Researcher: What surface does this nanobody cover on its target, the ribbon-helix-helix domain-containing protein from Alphaproteobacteria?

Modeller: Mainly two helical stretches and the loops that follow them, where charged and nonpolar residues lie side by side. The structures and binding outcomes are all computed estimates, and none is measured.

Researcher: The target sequence is: MVKVIKRSLKIAGHSTSISLEEPFWRLLRLAAERQGLGIAALVESIDRTRQGSNLSSAVRVHLLEWMMAEGAIILPDED

The starting binder, numbered sequentially rather than by an antibody scheme, is: EVQLVESGGGVVQPGGSLRLSCAASGFTVSDFYMSWVRQAPGKGPEWVSSINALGNKILYADSVKGRFTISRDNSKNTLYLQMNSLRPEDTALYYCARDIFIGGKWEPAVSSQGTLVTVSS

Computed backbone of the complex, before any changes:
């Protein structure tokens, strides 16, 4: 099992903890850089647009969607 | 310090061509998802074309496919839109954008001010 790492972030003046596996932490840093954002700002935007789901899960889903939208991973389409 | 400055707009007859340029400063164009957007008089913004950071995924709106070409020159840190076979319905304010990914889609985060393209006889 890949180890889950818990870290605290300051979001809108509040400390918030999220738990992500190390590859997701690395991907989060890259996504933030590629959007000109700090990590806390990116997580805040994810938090604002999620529908009340677990924040760590929302971050992982966002990162998957971002990678697909960037074209880093091309999933088979229906032809 | 992040800035996008576009140029190349003007008046052209139907069937004509224009090339828009978008010079970036304060960041490297090839590190970001970049797009062209247009806004016709009295209408909302309409996405025109995008190029991803790697440069291997290029998308166009159906209304411009086959006529417009997005490109970039990394040595000049500049994004381009080549517009051919222009039609009156292409008349709009055109601007370039550096996008962010929010809510499952790309949205402009930093934009140029826009250059007017008028296609008329």
């Amino acid at each position: 099992m890949v180890k889950v790492i818990k870290r605290s972030l300051k979001i809108a003046g509040h400390s918030t903890s999220i738990s992500l596996e190390e590859p997701f932490w690395r991907l989060l840093r890259l996504a933030a850089e590629r959007q000109g954002l700090g990590i806390a700002a990116l997580v805040e935007s994810i938090d604002r647009t999620r529908q009340g789901s677990n924040l760590s899960s929302a971050v992982r889903v966002h990162l998957l969607e971002w990678m697909m939208a960037e074209g880093a991973i091309i999933l088979p389409d229906e032809d | 310090e992040v800035q996008l400055v576009e140029s190349g707009g003007g008046v052209v007859q139907p069937g004509g061509s224009l090339r828009l340029s978008c010079a970036a400063s304060g960041f490297t164009v090839s590190d970001f998802y970049m797009s062209w957007v247009r806004q016709a008089p009295g209408k909302g913004p309409e996405w025109v074309s995008s190029i991803n950071a790697l440069g291997n995924k290029i998308l166009y709106a159906d209304s411009v496919k086959g006529r417009f070409t997005i490109s970039r020159d990394n040595s000049k840190n500049t994004l381009y839109l080549q517009m051919n076979s222009l039609r009156p319905e292409d008349t709009a304010l055109y601007y370039c954008a550096r996008d962010i990914f929010i809510g499952g889609k790309w949205e402009p985060a930093v934009s140029s001010q826009g250059t007017l393209v008028t296609v008329s006889s």

With that as the working design, is the I100N variant worse at binding?

Modeller: Yes, it is predicted to be worse. Binder I100 rests against target Q35, and with asparagine there the complex has no reliable pose. A polar amide may be a poor substitute for that nonpolar packing, so I100 stays.

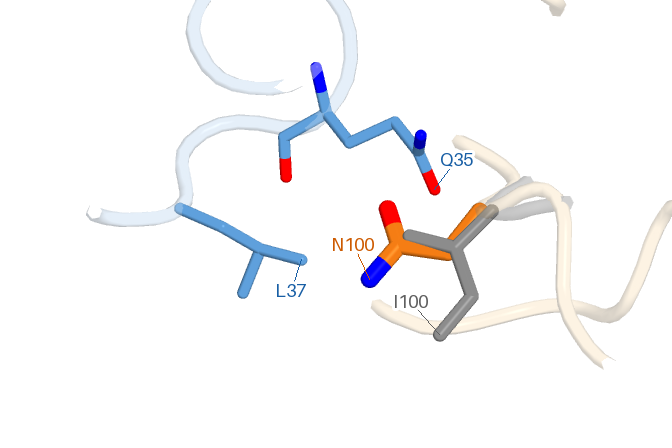
I100N beside target Q35 and L37, with the old side chain gray, the new one orange and target residues blue. The close-ups each come from a single predicted structure, whose polar contacts are dashed; the text goes by what most predictions agree on, which may be fewer bonds.

Researcher: If Y33N+A53H+F101L went into the binder, would the complex be more or less stable?

Modeller: Less stable, by prediction. Binder Y33 and A53 only graze the target, but F101 lies against target H62, E65, W66 and A69, with a backbone hydrogen bond to Q35. The variant cannot be placed with confidence. Leucine may cover that helical patch less well than a ring, though this step cannot separate the mutations.

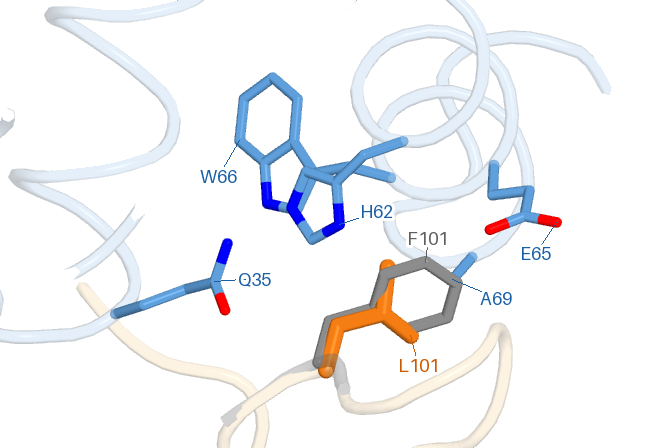
F101L with target Q35, H62, E65, W66 and A69.

Researcher: I'm thinking about F32Y+F101Y+G103L. Worth it?

Modeller: Probably not; binding is predicted to fall sharply. Binder F32 sits on target R34, Q35 and G36, F101 on the helical patch, and G103 just reaches target T49. The new hydroxyls or the leucine could crowd the interface, but without a dependable pose the cause stays open.

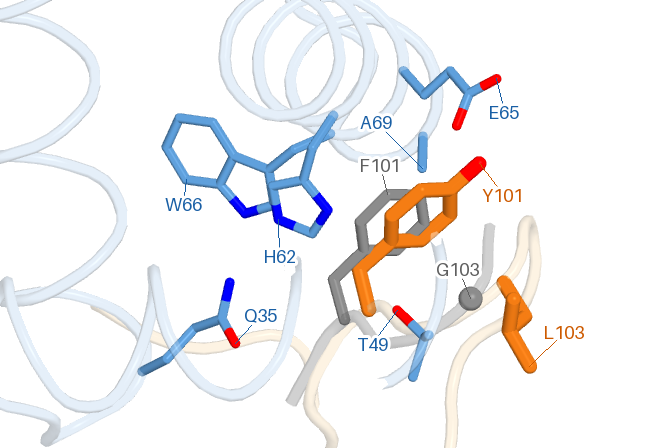
F101Y and G103L with target Q35, T49, H62, E65, W66 and A69.

Researcher: Assuming F32Y+I100T+W106Y were built, would it beat the working design?

Modeller: It is expected to fall far short. Binder W106 covers target W66, A69 and E70, while F32 and I100 both meet target Q35. The variant's placement is uncertain. F32Y recurs from the previous step and position 100 again turns polar, so both are suspects.

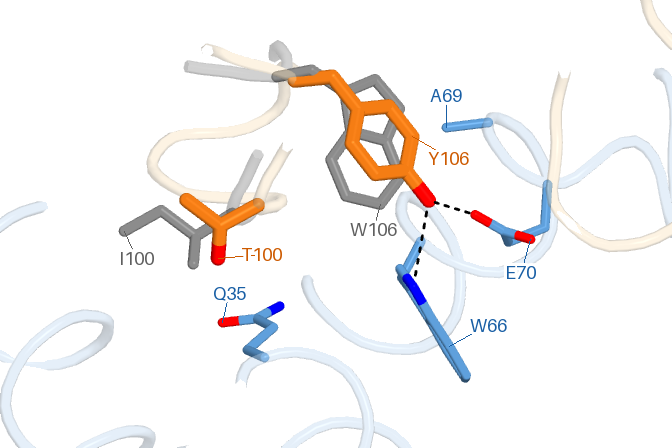
W106Y and I100T with target Q35, W66, A69 and E70.

Researcher: Would D31N+G55V+W106F be a gain or a loss for binding?

Modeller: A predicted gain, and this becomes the working design. Binder V55 packs against G71 and A72 in a target loop, where glycine has no lasting contact. F106 keeps tryptophan's partners, and N31 skims target R34 as aspartate does. Nearby, binder A53 and L54 gain backbone hydrogen bonds to target R34 and E70 respectively, and L54 meets target W66. Valine may help seat this binder loop, but the credit belongs to the set.

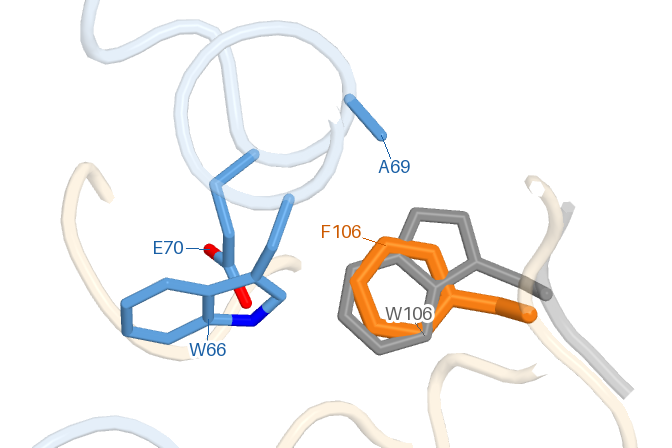
W106F with target W66, A69 and E70.

Researcher: In deciding what to keep, should we expect Y33H+I102V+E107L to bind worse than the working design?

Modeller: No, it is predicted to bind better, and all three mutations carry forward. The contacts do not explain why. Binder position 33 goes from brushing target R34 and E70 to brushing only E70. Position 102 trades packing against target S45 for faint contact with S45 and T49, and neither residue at 107 engages the target consistently.

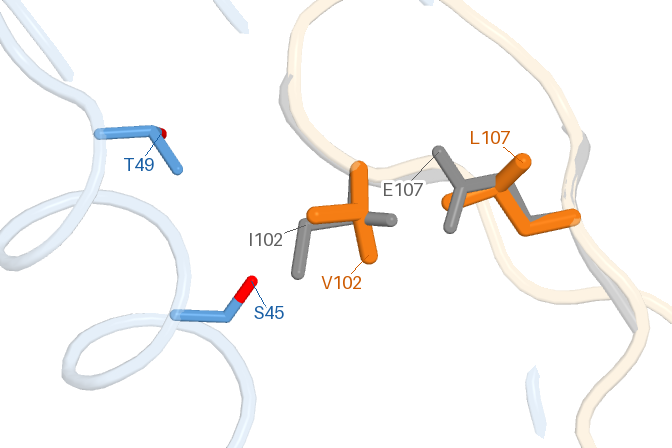
I102V and E107L with target S45 and T49.

Researcher: Is the D99P variant worse at binding than this new working design?

Modeller: Yes, worse in the prediction, so D99 stays. Proline gives up a light touch on target Q35. Binder H33 gains a hydrogen bond to target E70, but binder L54 and I100 lose their packing against target R34 and Q35 respectively. Proline's constrained backbone may shift how the loops sit.

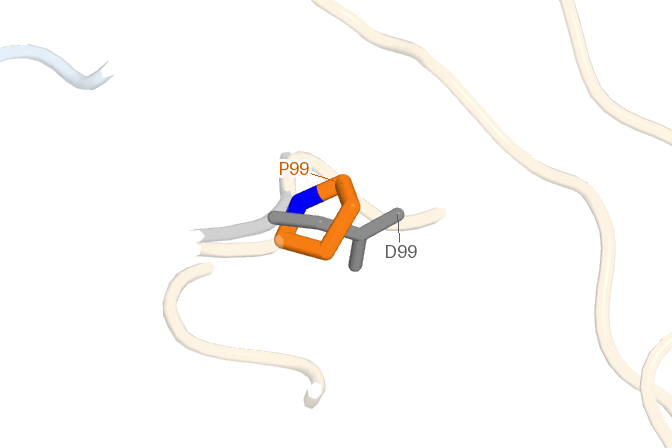
D99P, with no target residue near enough to be drawn.

Researcher: With V55G+V102I+F106Y in the binder, would the complex be more or less stable?

Modeller: Much less stable, as modelled. Binder Y106 hydrogen bonds to target W66 and E70, and I102 leans on target T49. However, G55 leaves target G71 and A72, binder N52 stops packing against target E70, and binder A53 loses its backbone bonds to target R34 and E70. The new contacts apparently cannot make up for loosening that loop.

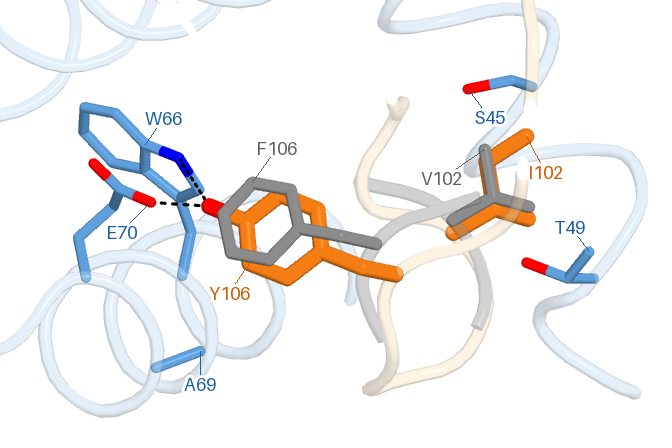
F106Y and V102I with target S45, T49, W66, A69 and E70.

Researcher: How about V55D? Is that worth making?

Modeller: Probably not; predicted binding drops. Aspartate still reaches target G71 but loses A72. A carboxylate probably suits this small nonpolar patch less well than valine does, especially with target E70 nearby.

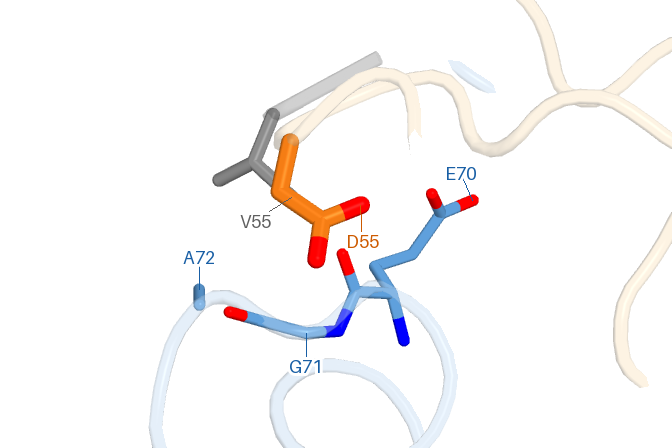
V55D with target E70, G71 and A72.

Researcher: If N31D+H33Y+F106W were built, would it outdo the working design?

Modeller: No, the prediction puts it far behind. The restored residues make similar contacts: D31 grazes target R34, Y33 grazes target A69 as well as E70, and W106 keeps the same partners as phenylalanine. Elsewhere, target R34 loses its backbone bond from binder A53 and its packing with binder L54. The larger rings might alter the binder's seating, but no mutation is isolated here.

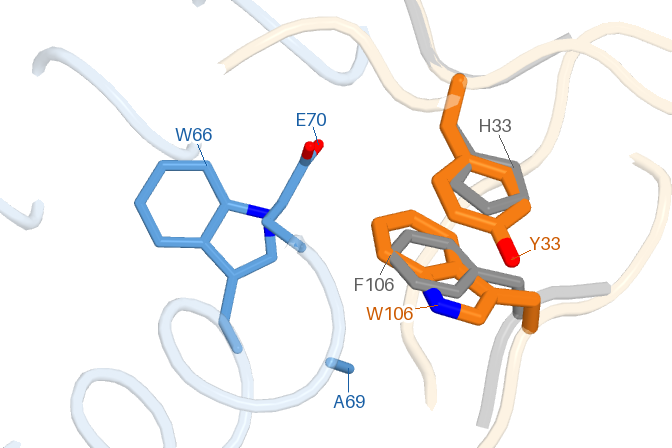
F106W and H33Y with target W66, A69 and E70.

Researcher: Would V55G alone be a gain or a loss?

Modeller: A large predicted loss, so V55 stays. Contact with target G71 and A72 disappears, along with binder A53's backbone bond to target R34 and binder L54's packing against target R34 and W66. This step isolates valine, which seems both to supply packing and to steady its neighbours. Its removal could also account for the V55G+V102I+F106Y result.

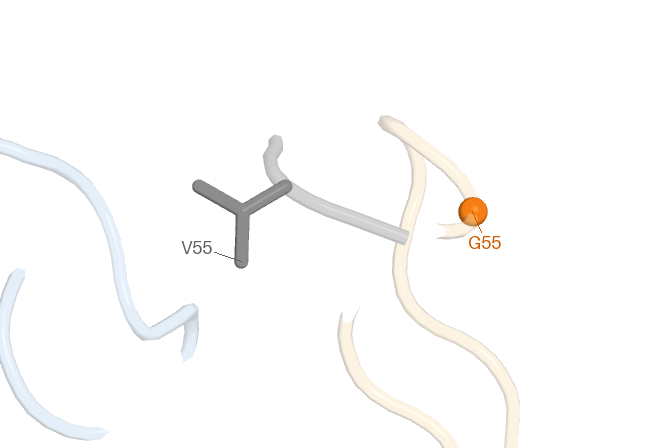
V55G, with the old binder laid onto the new pose and no target residue near enough to be drawn.

Researcher: May I ask whether the F101I variant should bind worse than the working design?

Modeller: Yes, far worse by computation. Phenylalanine spans target H62, E65, W66 and A69, whereas isoleucine yields no trustworthy pose. Both are hydrophobic, so the patch seems to need the breadth and flat shape of an aromatic ring.

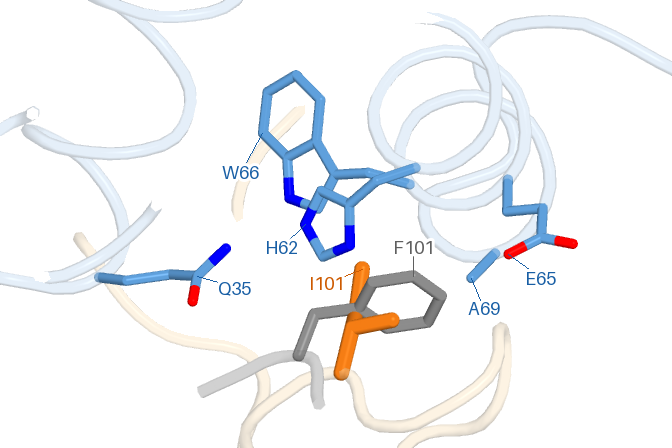
F101I with target Q35, H62, E65, W66 and A69.

Researcher: Is A53R+I100N+F101L a worse binder than the working design?

Modeller: Yes, it is predicted to be much worse. In the working design, A53 bonds through the backbone to target R34 and E70, I100 rests on target Q35 and L37, and F101 covers the helix. The variant has no convincing placement. I100N is already unfavorable alone in the starting design, and losing the ring probably adds to that; arginine's share is unknown.

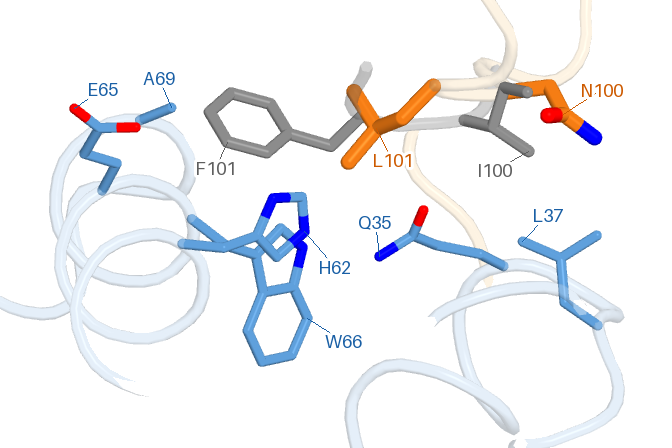
F101L and I100N, with the variant laid onto the earlier design's pose, beside target Q35, L37, H62, E65, W66 and A69.

Researcher: Would N31D+F101Y+F106Y make the complex more or less stable?

Modeller: About equally stable in the prediction, so the working design stands. Binder Y101 keeps all of phenylalanine's contacts, and D31 still skims target R34. Y106 stays on target A69, loses W66 and hydrogen bonds to E70. Unless effects cancel, both sites tolerate tyrosine. That points toward F32Y or G103L as the trouble in the earlier F101Y combination.

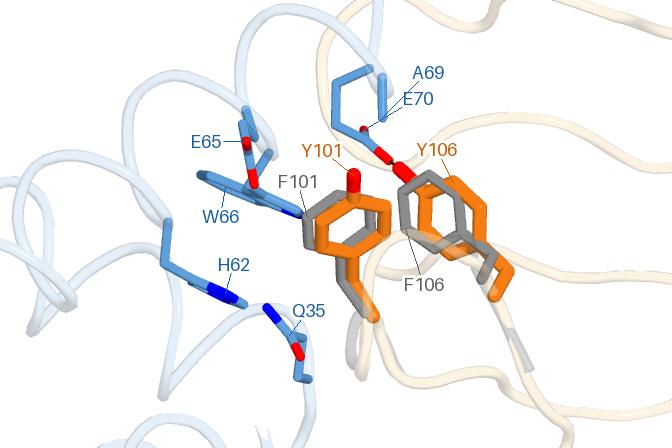
F101Y and F106Y with target Q35, H62, E65, W66, A69 and E70.

Researcher: I'm considering N52T. Worth it?

Modeller: Probably, yes. A gain in binding is predicted, and T52 joins the working design. Binder N52 hydrogen bonds to the backbone of target A69 and E70; threonine keeps only the bond to E70 and still packs against it. Binder A53 also loses its bond to target R34, so the contacts do not explain the gain. Threonine's branched side chain may help shape the loop.

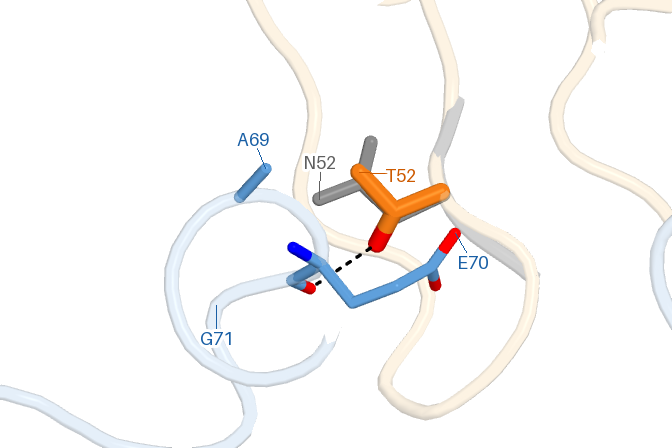
N52T with target A69, E70 and G71.

Researcher: Supposing L54I were built on that, would it beat the working design?

Modeller: Probably not; they are predicted to be even, and L54 stays. Isoleucine keeps the packing against target R34, W66 and E70 and the backbone bond to E70. It loses target M67, while binder A53 regains its bond to target R34. The site appears to accept either aliphatic shape.

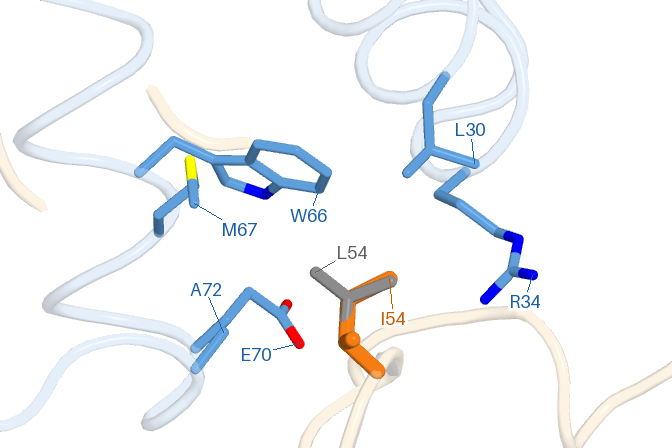
L54I with target L30, R34, W66, M67, E70 and A72.

Researcher: Would T52N+L54V+F101I be a gain or a loss?

Modeller: A large loss, as computed. Binder T52 and L54 normally hold target E70, with F101 on the same helix, but this variant cannot be positioned reliably. F101I alone causes a large predicted loss and T52N undoes a gain, so little can be inferred about valine at 54.

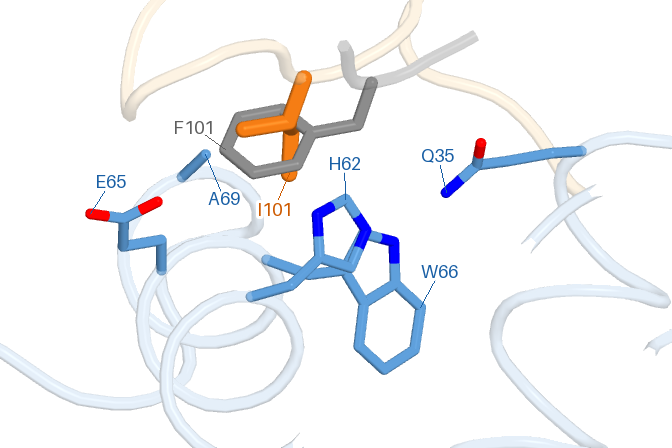
F101I with target Q35, H62, E65, W66 and A69.

Researcher: Which design comes out best overall?

Modeller: The one carrying D31N+Y33H+N52T+G55V+I102V+W106F+E107L. It is predicted to bind far better than the start, with a confidently modelled interface.

Its sequence is: EVQLVESGGGVVQPGGSLRLSCAASGFTVSNFHMSWVRQAPGKGPEWVSSITALVNKILYADSVKGRFTISRDNSKNTLYLQMNSLRPEDTALYYCARDIFVGGKFLPAVSSQGTLVTVSS

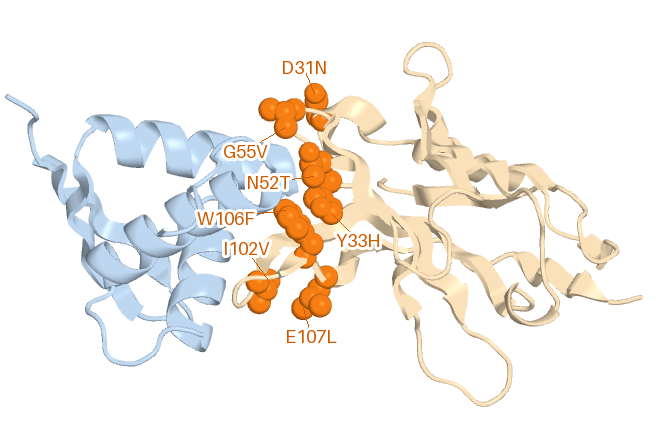
The whole final complex, with the target pale blue, the binder pale orange and the side chains that differ from the start as orange spheres.

Researcher: What does this target want from a binder, then?

Modeller: The predictions favor an aromatic ring at binder 101, lying across target H62, E65, W66 and A69. Phenylalanine serves, and tyrosine appears tolerated. Beside it, binder F106 covers target W66, A69 and E70, though its advantage over tryptophan is never isolated. Binder F32 and a nonpolar I100 cover the target stretch from R34 to L37.

They also favor a well-seated binder loop at 52 to 55: threonine at 52 bonding to the backbone of target E70, backbone bonds from 53 and 54 to that same residue, leucine or isoleucine at 54, and valine at 55 against target G71 and A72.

In the binder, they argue against glycine or aspartate at 55, proline at 99, asparagine at 100 and isoleucine at 101. F32Y and F101L are suspect too, although both appear only in combinations. An added hydrogen bond does not by itself mean better predicted binding; keeping the ring and the loop in place seems to matter more.